# Designing a nanobody against the mRNA interferase EndoA

The target is the mRNA interferase EndoA from Eubacteriales: MEMELKKYDIVIADFGEDEFAGEQAGVRPCVIIQNNTGNKHSCTTIVMALTTKIKKLRQPTHFLLIPGSDNGLRQESMVLGECIRQISKERIIGKIGSVENTDDRSEIKRVYNANFGED

The starting nanobody, numbered sequentially, is: QVQLVESGGGLVQAGGSLKVSCAASGRTSSIEIVAWFRQAPGKEREFVSGIIRAGYISYADSVKGRFTISRDNTKNTVSLQMDSLKPEDTAVYYCAARERRTGSIRNERLYNYWGQGTQVTVSS

Co-folded model of the target and the binder:
């Protein structure tokens, strides 16, 4: 009964309770950033968390993702490039959409690179 | 201690529209997910659509773009608007609810409460 997951899918995941300050918690949307070979073969995936708490719009690891018919969001949500996490697929409740817009995909890559990549 | 009652089923021609509704009563504050499942004759029950307490919505691929799930919290009602109906949509439609947050929305085994179902028949 595993969901088929692809990079750029928007999924709802249960991150659990906030046991340590600063960690993302609760039921929230996230974007799949793991490559599709990993998504097919692993019991885990890699995500960037989204939040509706819109703060620090100019932080380089943040991208404000606008609701669209493709992504399934109903509110503006901040993609948090600093909140990268491996999660079990069992944390995933369901898929609500996928980022199809190429500009949005480029922005997601940019916020990932703001943390780790330069070139 | 949650009861679910479906309504709105019926007979409709292909290409038509129908709305089914699910009214919840009892201790509904513990419900995390409400979903619609359907079972066609001779087939296994399958997920159609679901809505999470926070408002996030998921659809089966076969109905995405044609079906719209909605929730009215003041009436404790979840509805499924079904447009562009096809004969393959013919089934008994079940409303289901669960308290568990974790686990696939499509996994019917995680749902605590079930309605009796409402028949939807789409003629060609």
């Amino acid at each position: 009964m595993e969901m088929e997951l692809k990079k750029y899918d928007i999924v709802i995941a249960d991150f659990g309770e906030d046991e340590f300050a600063g960690e993302q918690a609760g039921v929230r949307p996230c974007v799949i950033i793991q490559n599709n070979t990993g998504n097919k073969h692993s019991c885990t995936t890699i995500v960037m968390a989204l939040t509706t708490k819109i703060k620090k719009l100019r932080q380089p690891t943040h991208f404000l993702l606008i609701p669209g018919s493709d992504n399934g969001l109903r509110q503006e949500s901040m993609v948090l490039g600093e909140c990268i996490r491996q999660i079990s697929k069992e944390r995933i409740i369901g898929k609500i959409g996928s980022v199809e817009n190429t500009d949005d995909r480029s922005e997601i890559k940019r916020v990932y690179n703001a943390n780790f990549g330069e070139d | 201690q949650v009861q679910l009652v479906e309504s709105g089923g019926g007979l409709v021609q292909a290409g038509g529209s129908l709305k089914v509704s699910c009214a919840a009563s009892g201790r509904t504050s513990s419900i995390e997910i409400v979903a619609w499942f359907r079972q066609a004759p001779g087939k296994e029950r399958e997920f159609v659509s679901g809505i999470i307490r926070a408002g996030y919505i998921s659809y089966a691929d076969s109905v995405k773009g044609r079906f719209t799930i909605s929730r009215d919290n003041t009436k404790n009602t979840v509805s499924l608007q079904m447009d562009s109906l096809k004969p393959e949509d013919t089934a008994v439609y079940y409303c289901a609810a669960r308290e568990r947050r974790t686990g696939s929305i499509r996994n019917e085994r995680l749902y605590n409460y079930w309605g009796q179902g409402t028949q939807v028949t789409v003629s060609s």

Every structure and outcome here is a computer prediction, with no experiment to confirm it.

## CDR2 and the CDR3 contacts near the target's N-terminus

Should Y56E/R98M/S104T be made, recognition of the target is predicted to deteriorate. Binder Y56 packs against target I12, P29 and I96, while R98 and S104 only graze the surface. The candidate has no reliable pose. A charge on that hydrophobic patch is a plausible culprit, but the swaps aren't separated.

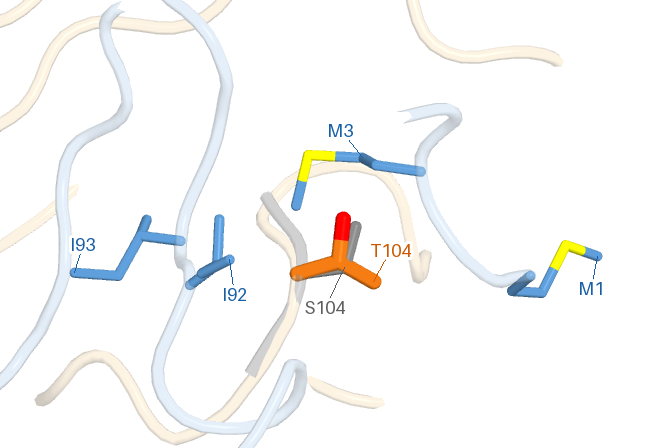
S104T, overlaid on the earlier pose, beside target M1, M3, I92 and I93, with the old side chain gray, the new one orange and the target blue. Here and below, any dashes link polar atoms that lie close in one sampled model; the text follows the consensus of the predictions, so the two can differ.

R106M is compared with the starting design, and its predicted binding is better. The arginine brushes target M3, and the methionine brushes both M1 and M3. An uncharged side chain may suit these greasy neighbors, though the contacts are faint. This becomes the working design.

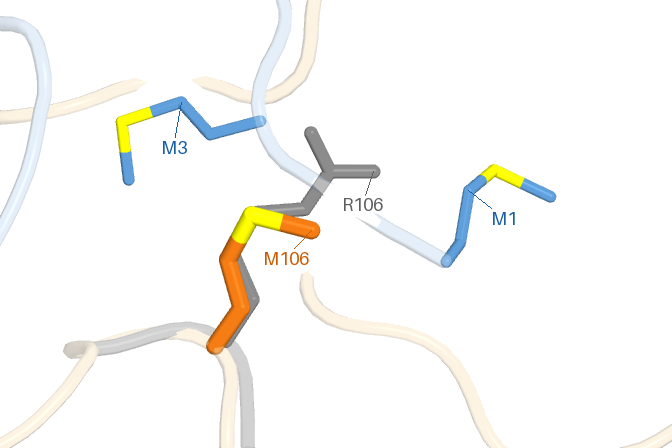
R106M beside target M1 and M3.

S104N, placed in the working design, seems favorable to modelled binding. Asparagine keeps serine's light contact with target M3, I92 and I93 and also reaches M1. Nearby, binder T102 switches from packing against target D14 to hydrogen bonding with it, so the benefit may come from a small loop adjustment. N104 stays.

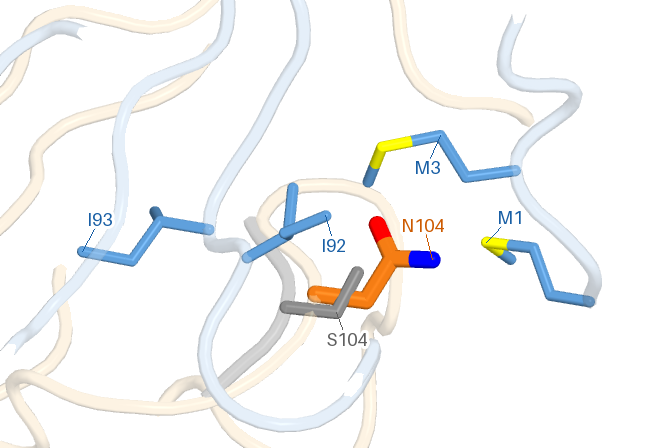
S104N with target M1, M3, I92 and I93.

## The surface around target D14, P29 and K95

With S58N/R101H/N107G, the binder is predicted to underperform the working design badly. Binder S58 hydrogen bonds to the backbone of target K95, R101 forms a salt bridge with D14 and lies against V27, and N107 has no stable contact. No dependable pose emerges after the swaps. Histidine is shorter than arginine and mostly neutral, so it may fail to replace that bridge.

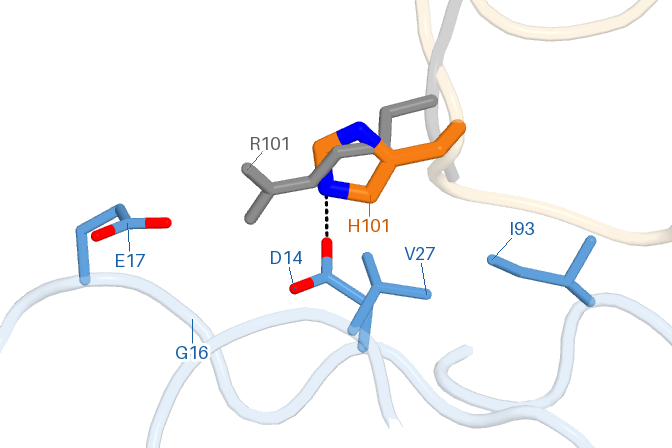
R101H with target D14, G16, E17, V27 and I93.

The computed outcome for Y56L is a large loss. Leucine still touches target I12 and P29, trading I96 for R28, and new contacts appear elsewhere, including binder I57 against target R74. Since these don't compensate, the patch probably prefers a broad aromatic ring to a smaller hydrophobic group.

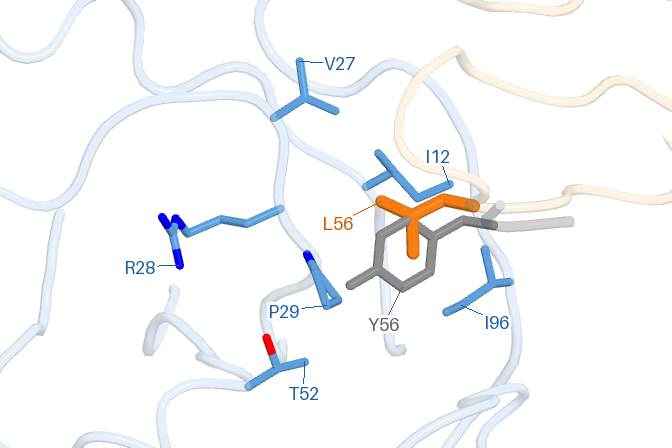
Y56L with target I12, V27, R28, P29, T52 and I96.

Make S58G, and recognition is expected to weaken. The hydrogen bond to target K95 disappears, binder I52 leaves target I12, and Y56 leaves I96. CDR3 gains contacts, including a backbone hydrogen bond from G103 to target E90, but CDR2 apparently needs a side chain here to stay well seated.

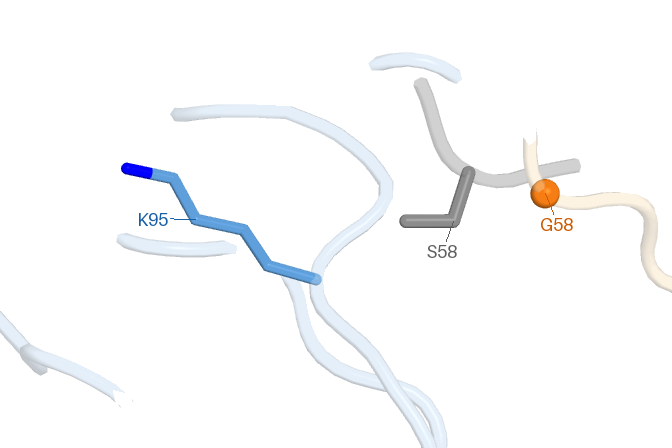
S58G beside target K95.

## The stretch from target E90 to I96

T28I/S58I/T102S is judged far better than the working design in predicted binding. Binder position 28 makes no lasting contact either way, and S102 keeps the hydrogen bond to target D14. I58 exchanges the K95 hydrogen bond for packing against I93 and G94, while binder Y56 shifts off I96 onto V27 and R28. Hydrophobic packing at 58 is a tempting explanation, though it isn't tested alone. All three swaps carry forward.

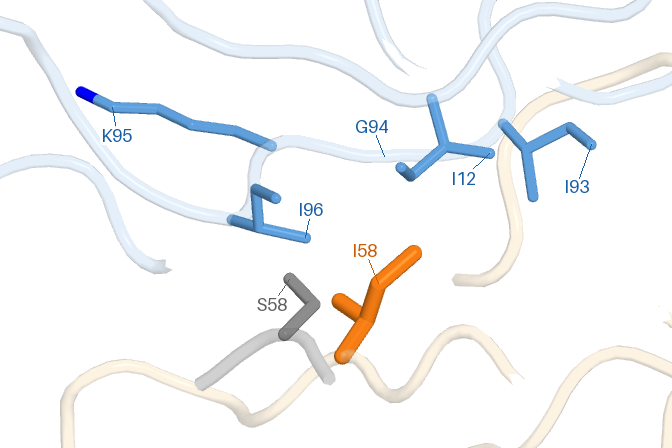
S58I with target I12, I93, G94, K95 and I96.

I58N/N104I/I105Y appears strongly unfavorable to modelled binding. In the working design, binder I58 rests on target I93 and G94, N104 now hydrogen bonds to M1's backbone, and I105 both packs against I93 and pairs with its backbone. The candidate cannot be placed reliably. Asparagine offers less hydrophobic surface, isoleucine has no side-chain hydrogen bonds, and tyrosine may crowd the pairing, so any swap could contribute.

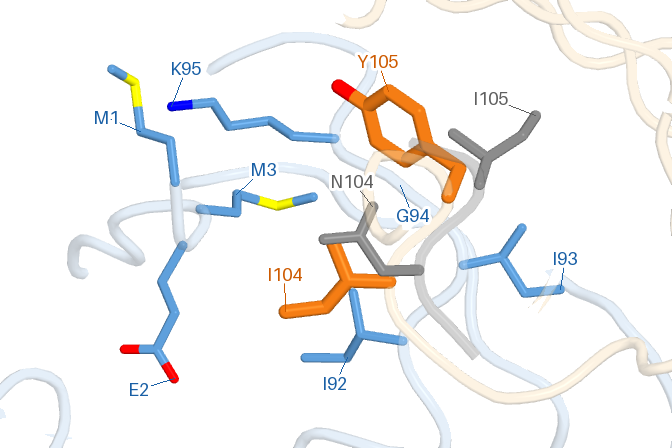
N104I/I105Y with target M1, E2, M3 and I92 through K95.

Carrying I58D/R101I/S102Y, the binder falls far short of the working design in prediction. Its pose is uncertain. Aspartate puts a charge where binder I58 covers target I93, isoleucine cannot form R101's salt bridge with target D14, and tyrosine is much bulkier than the serine bonded to that same acid. Disrupting CDR2 and CDR3 together is probably too much.

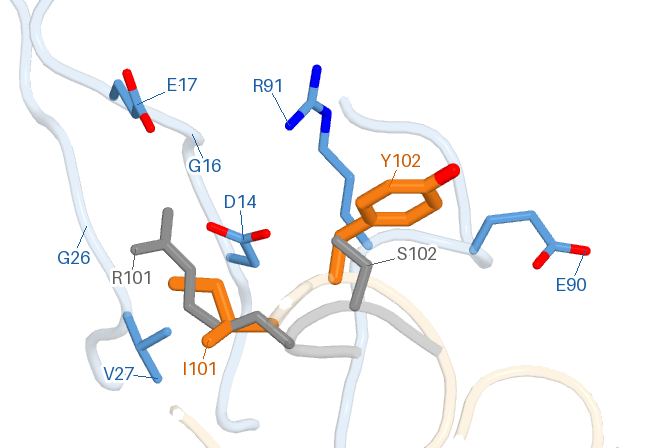
R101I/S102Y with target D14, G16, E17, G26, V27, E90 and R91.

For I58S/I105Y/M106R, the predicted result is a heavy loss. Again there is no trustworthy pose. The swaps replace both isoleucines that pack against target I93 and put a charge back beside M1. Serine 58 and arginine 106 both occur in the well-defined starting complex, which casts suspicion on Y105 without isolating it.

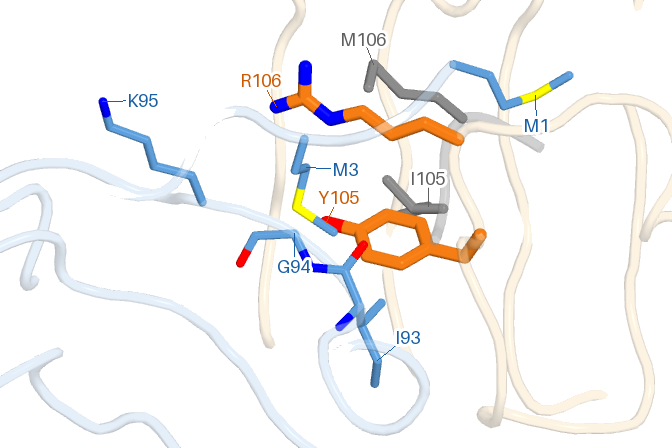
I105Y/M106R, overlaid on the earlier pose, with target M1, M3, I93, G94 and K95.

If Y59S/S102V/G103Y goes in, predicted recognition drops sharply. Binder position 59 stays clear of the target. Y103 keeps glycine's backbone hydrogen bond to target E90 and adds packing there, but V102 has no hydroxyl for D14, and binder I52 loses target I12. The missing hydrogen bond could matter, as could reduced loop flexibility without glycine.

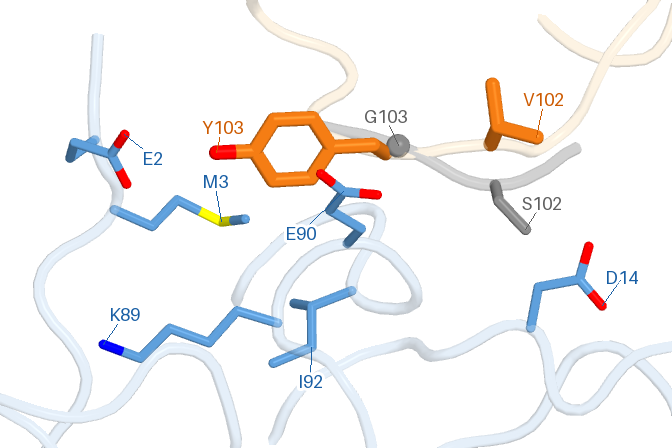
S102V/G103Y with target E2, M3, D14, K89, E90 and I92.

Set against the working design, I57L/I58F/Y59R comes out about equivalent in predicted binding. Binder position 57 still grazes target R74 and I96, and 59 remains out of contact. F58 extends the packing on I93 and G94 to I12 and I96, but binder I52 loses I12 and Y56 loses V27 and R28. The ring may simply gain at its neighbors' expense, and the working design keeps I58.

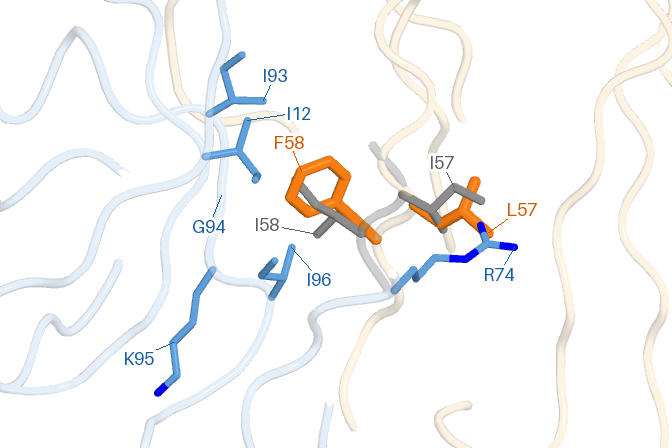
I57L/I58F with target I12, R74 and I93 through I96.

## CDR1, CDR3 and the edge of CDR2

V34T seems inconsequential for computed binding. Neither side chain makes steady target contact from this CDR1 position. A salt bridge appears between binder R100 and target E90 without any clear benefit, and V34 is retained.

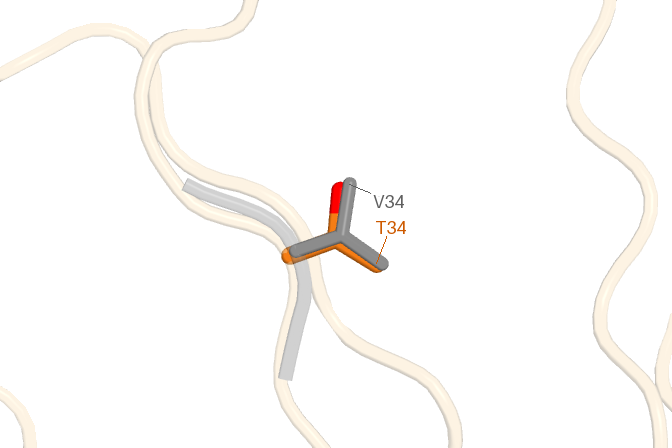
V34T, with no target residue near enough to draw.

With I58N/R101L/G103H, the binder is predicted to perform much worse than the working design. Its placement is unresolved. Leucine removes the charge facing target D14, asparagine replaces the hydrophobic cover over I93 and G94, and histidine adds bulk where binder G103 bonds to E90's backbone. This fits a need for R101, although I58N could be just as responsible.

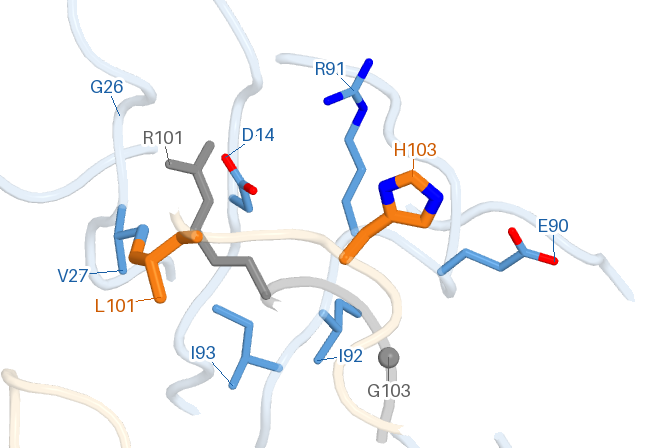
R101L/G103H with target D14, G26, V27 and E90 through I93.

The modelled outcome for I52T/A54E/I57L is a gain. Binder T52 gives up isoleucine's packing on target I12 and I93, but E54 reaches V27, which alanine does not, and L57 settles against R74. Binder G55 also forms a backbone hydrogen bond to R74, and M106 packs on target M1. CDR2 may be reseating toward V27 and R74, though no single swap can take credit. All three are kept.

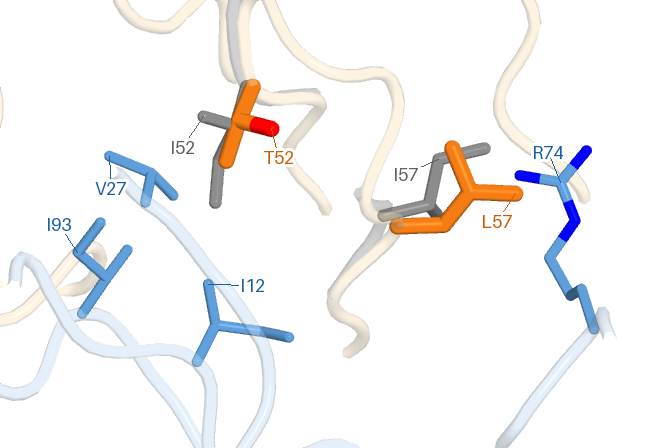
I52T/I57L with target I12, V27, R74 and I93.

## What this target wants from a binder

The best design overall carries T28I/I52T/A54E/I57L/S58I/T102S/S104N/R106M. It has a confidently modelled interface and far better predicted binding than the start.

Its sequence is: QVQLVESGGGLVQAGGSLKVSCAASGRISSIEIVAWFRQAPGKEREFVSGITREGYLIYADSVKGRFTISRDNTKNTVSLQMDSLKPEDTAVYYCAARERRSGNIMNERLYNYWGQGTQVTVSS

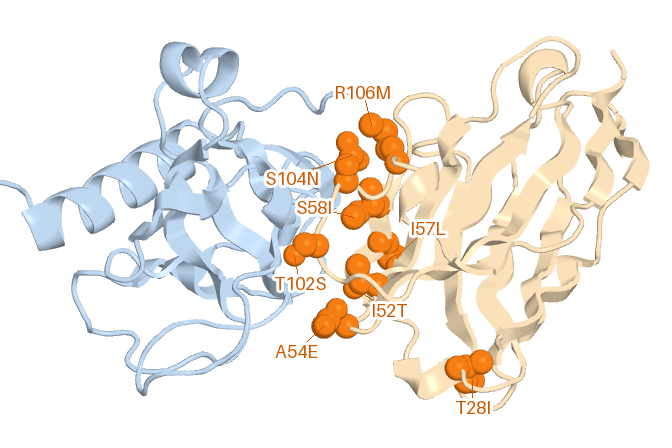
The final complex, with the target pale blue, the binder pale orange and side chains that differ from the start as orange spheres.

In CDR2, the predictions favor tyrosine at binder position 56, spread across target I12, V27, R28 and P29. They also favor a hydrophobic side chain at 58, over I93 and G94, where isoleucine serves and phenylalanine appears tolerated. Binder E54 against V27, with G55 and L57 against R74, completes that side.

In CDR3, they favor R101, which in the final model forms salt bridges with target D14 and E17, and a small hydroxyl-bearing residue at 102 for D14. Binder G103, N104 and I105 pair their backbones with target E90, I92 and I93, much as a strand would. Asparagine at 104 and methionine at 106 each improve predicted binding individually, beside target M1 and M3.

The clearest swaps to avoid are Y56L and glycine at 58. Asparagine or aspartate at 58, replacements for R101, loss of the small hydroxyl residue at 102, and aromatic rings at 103 or 105 also accompany large predicted losses, but only in combinations, so their individual costs remain uncertain.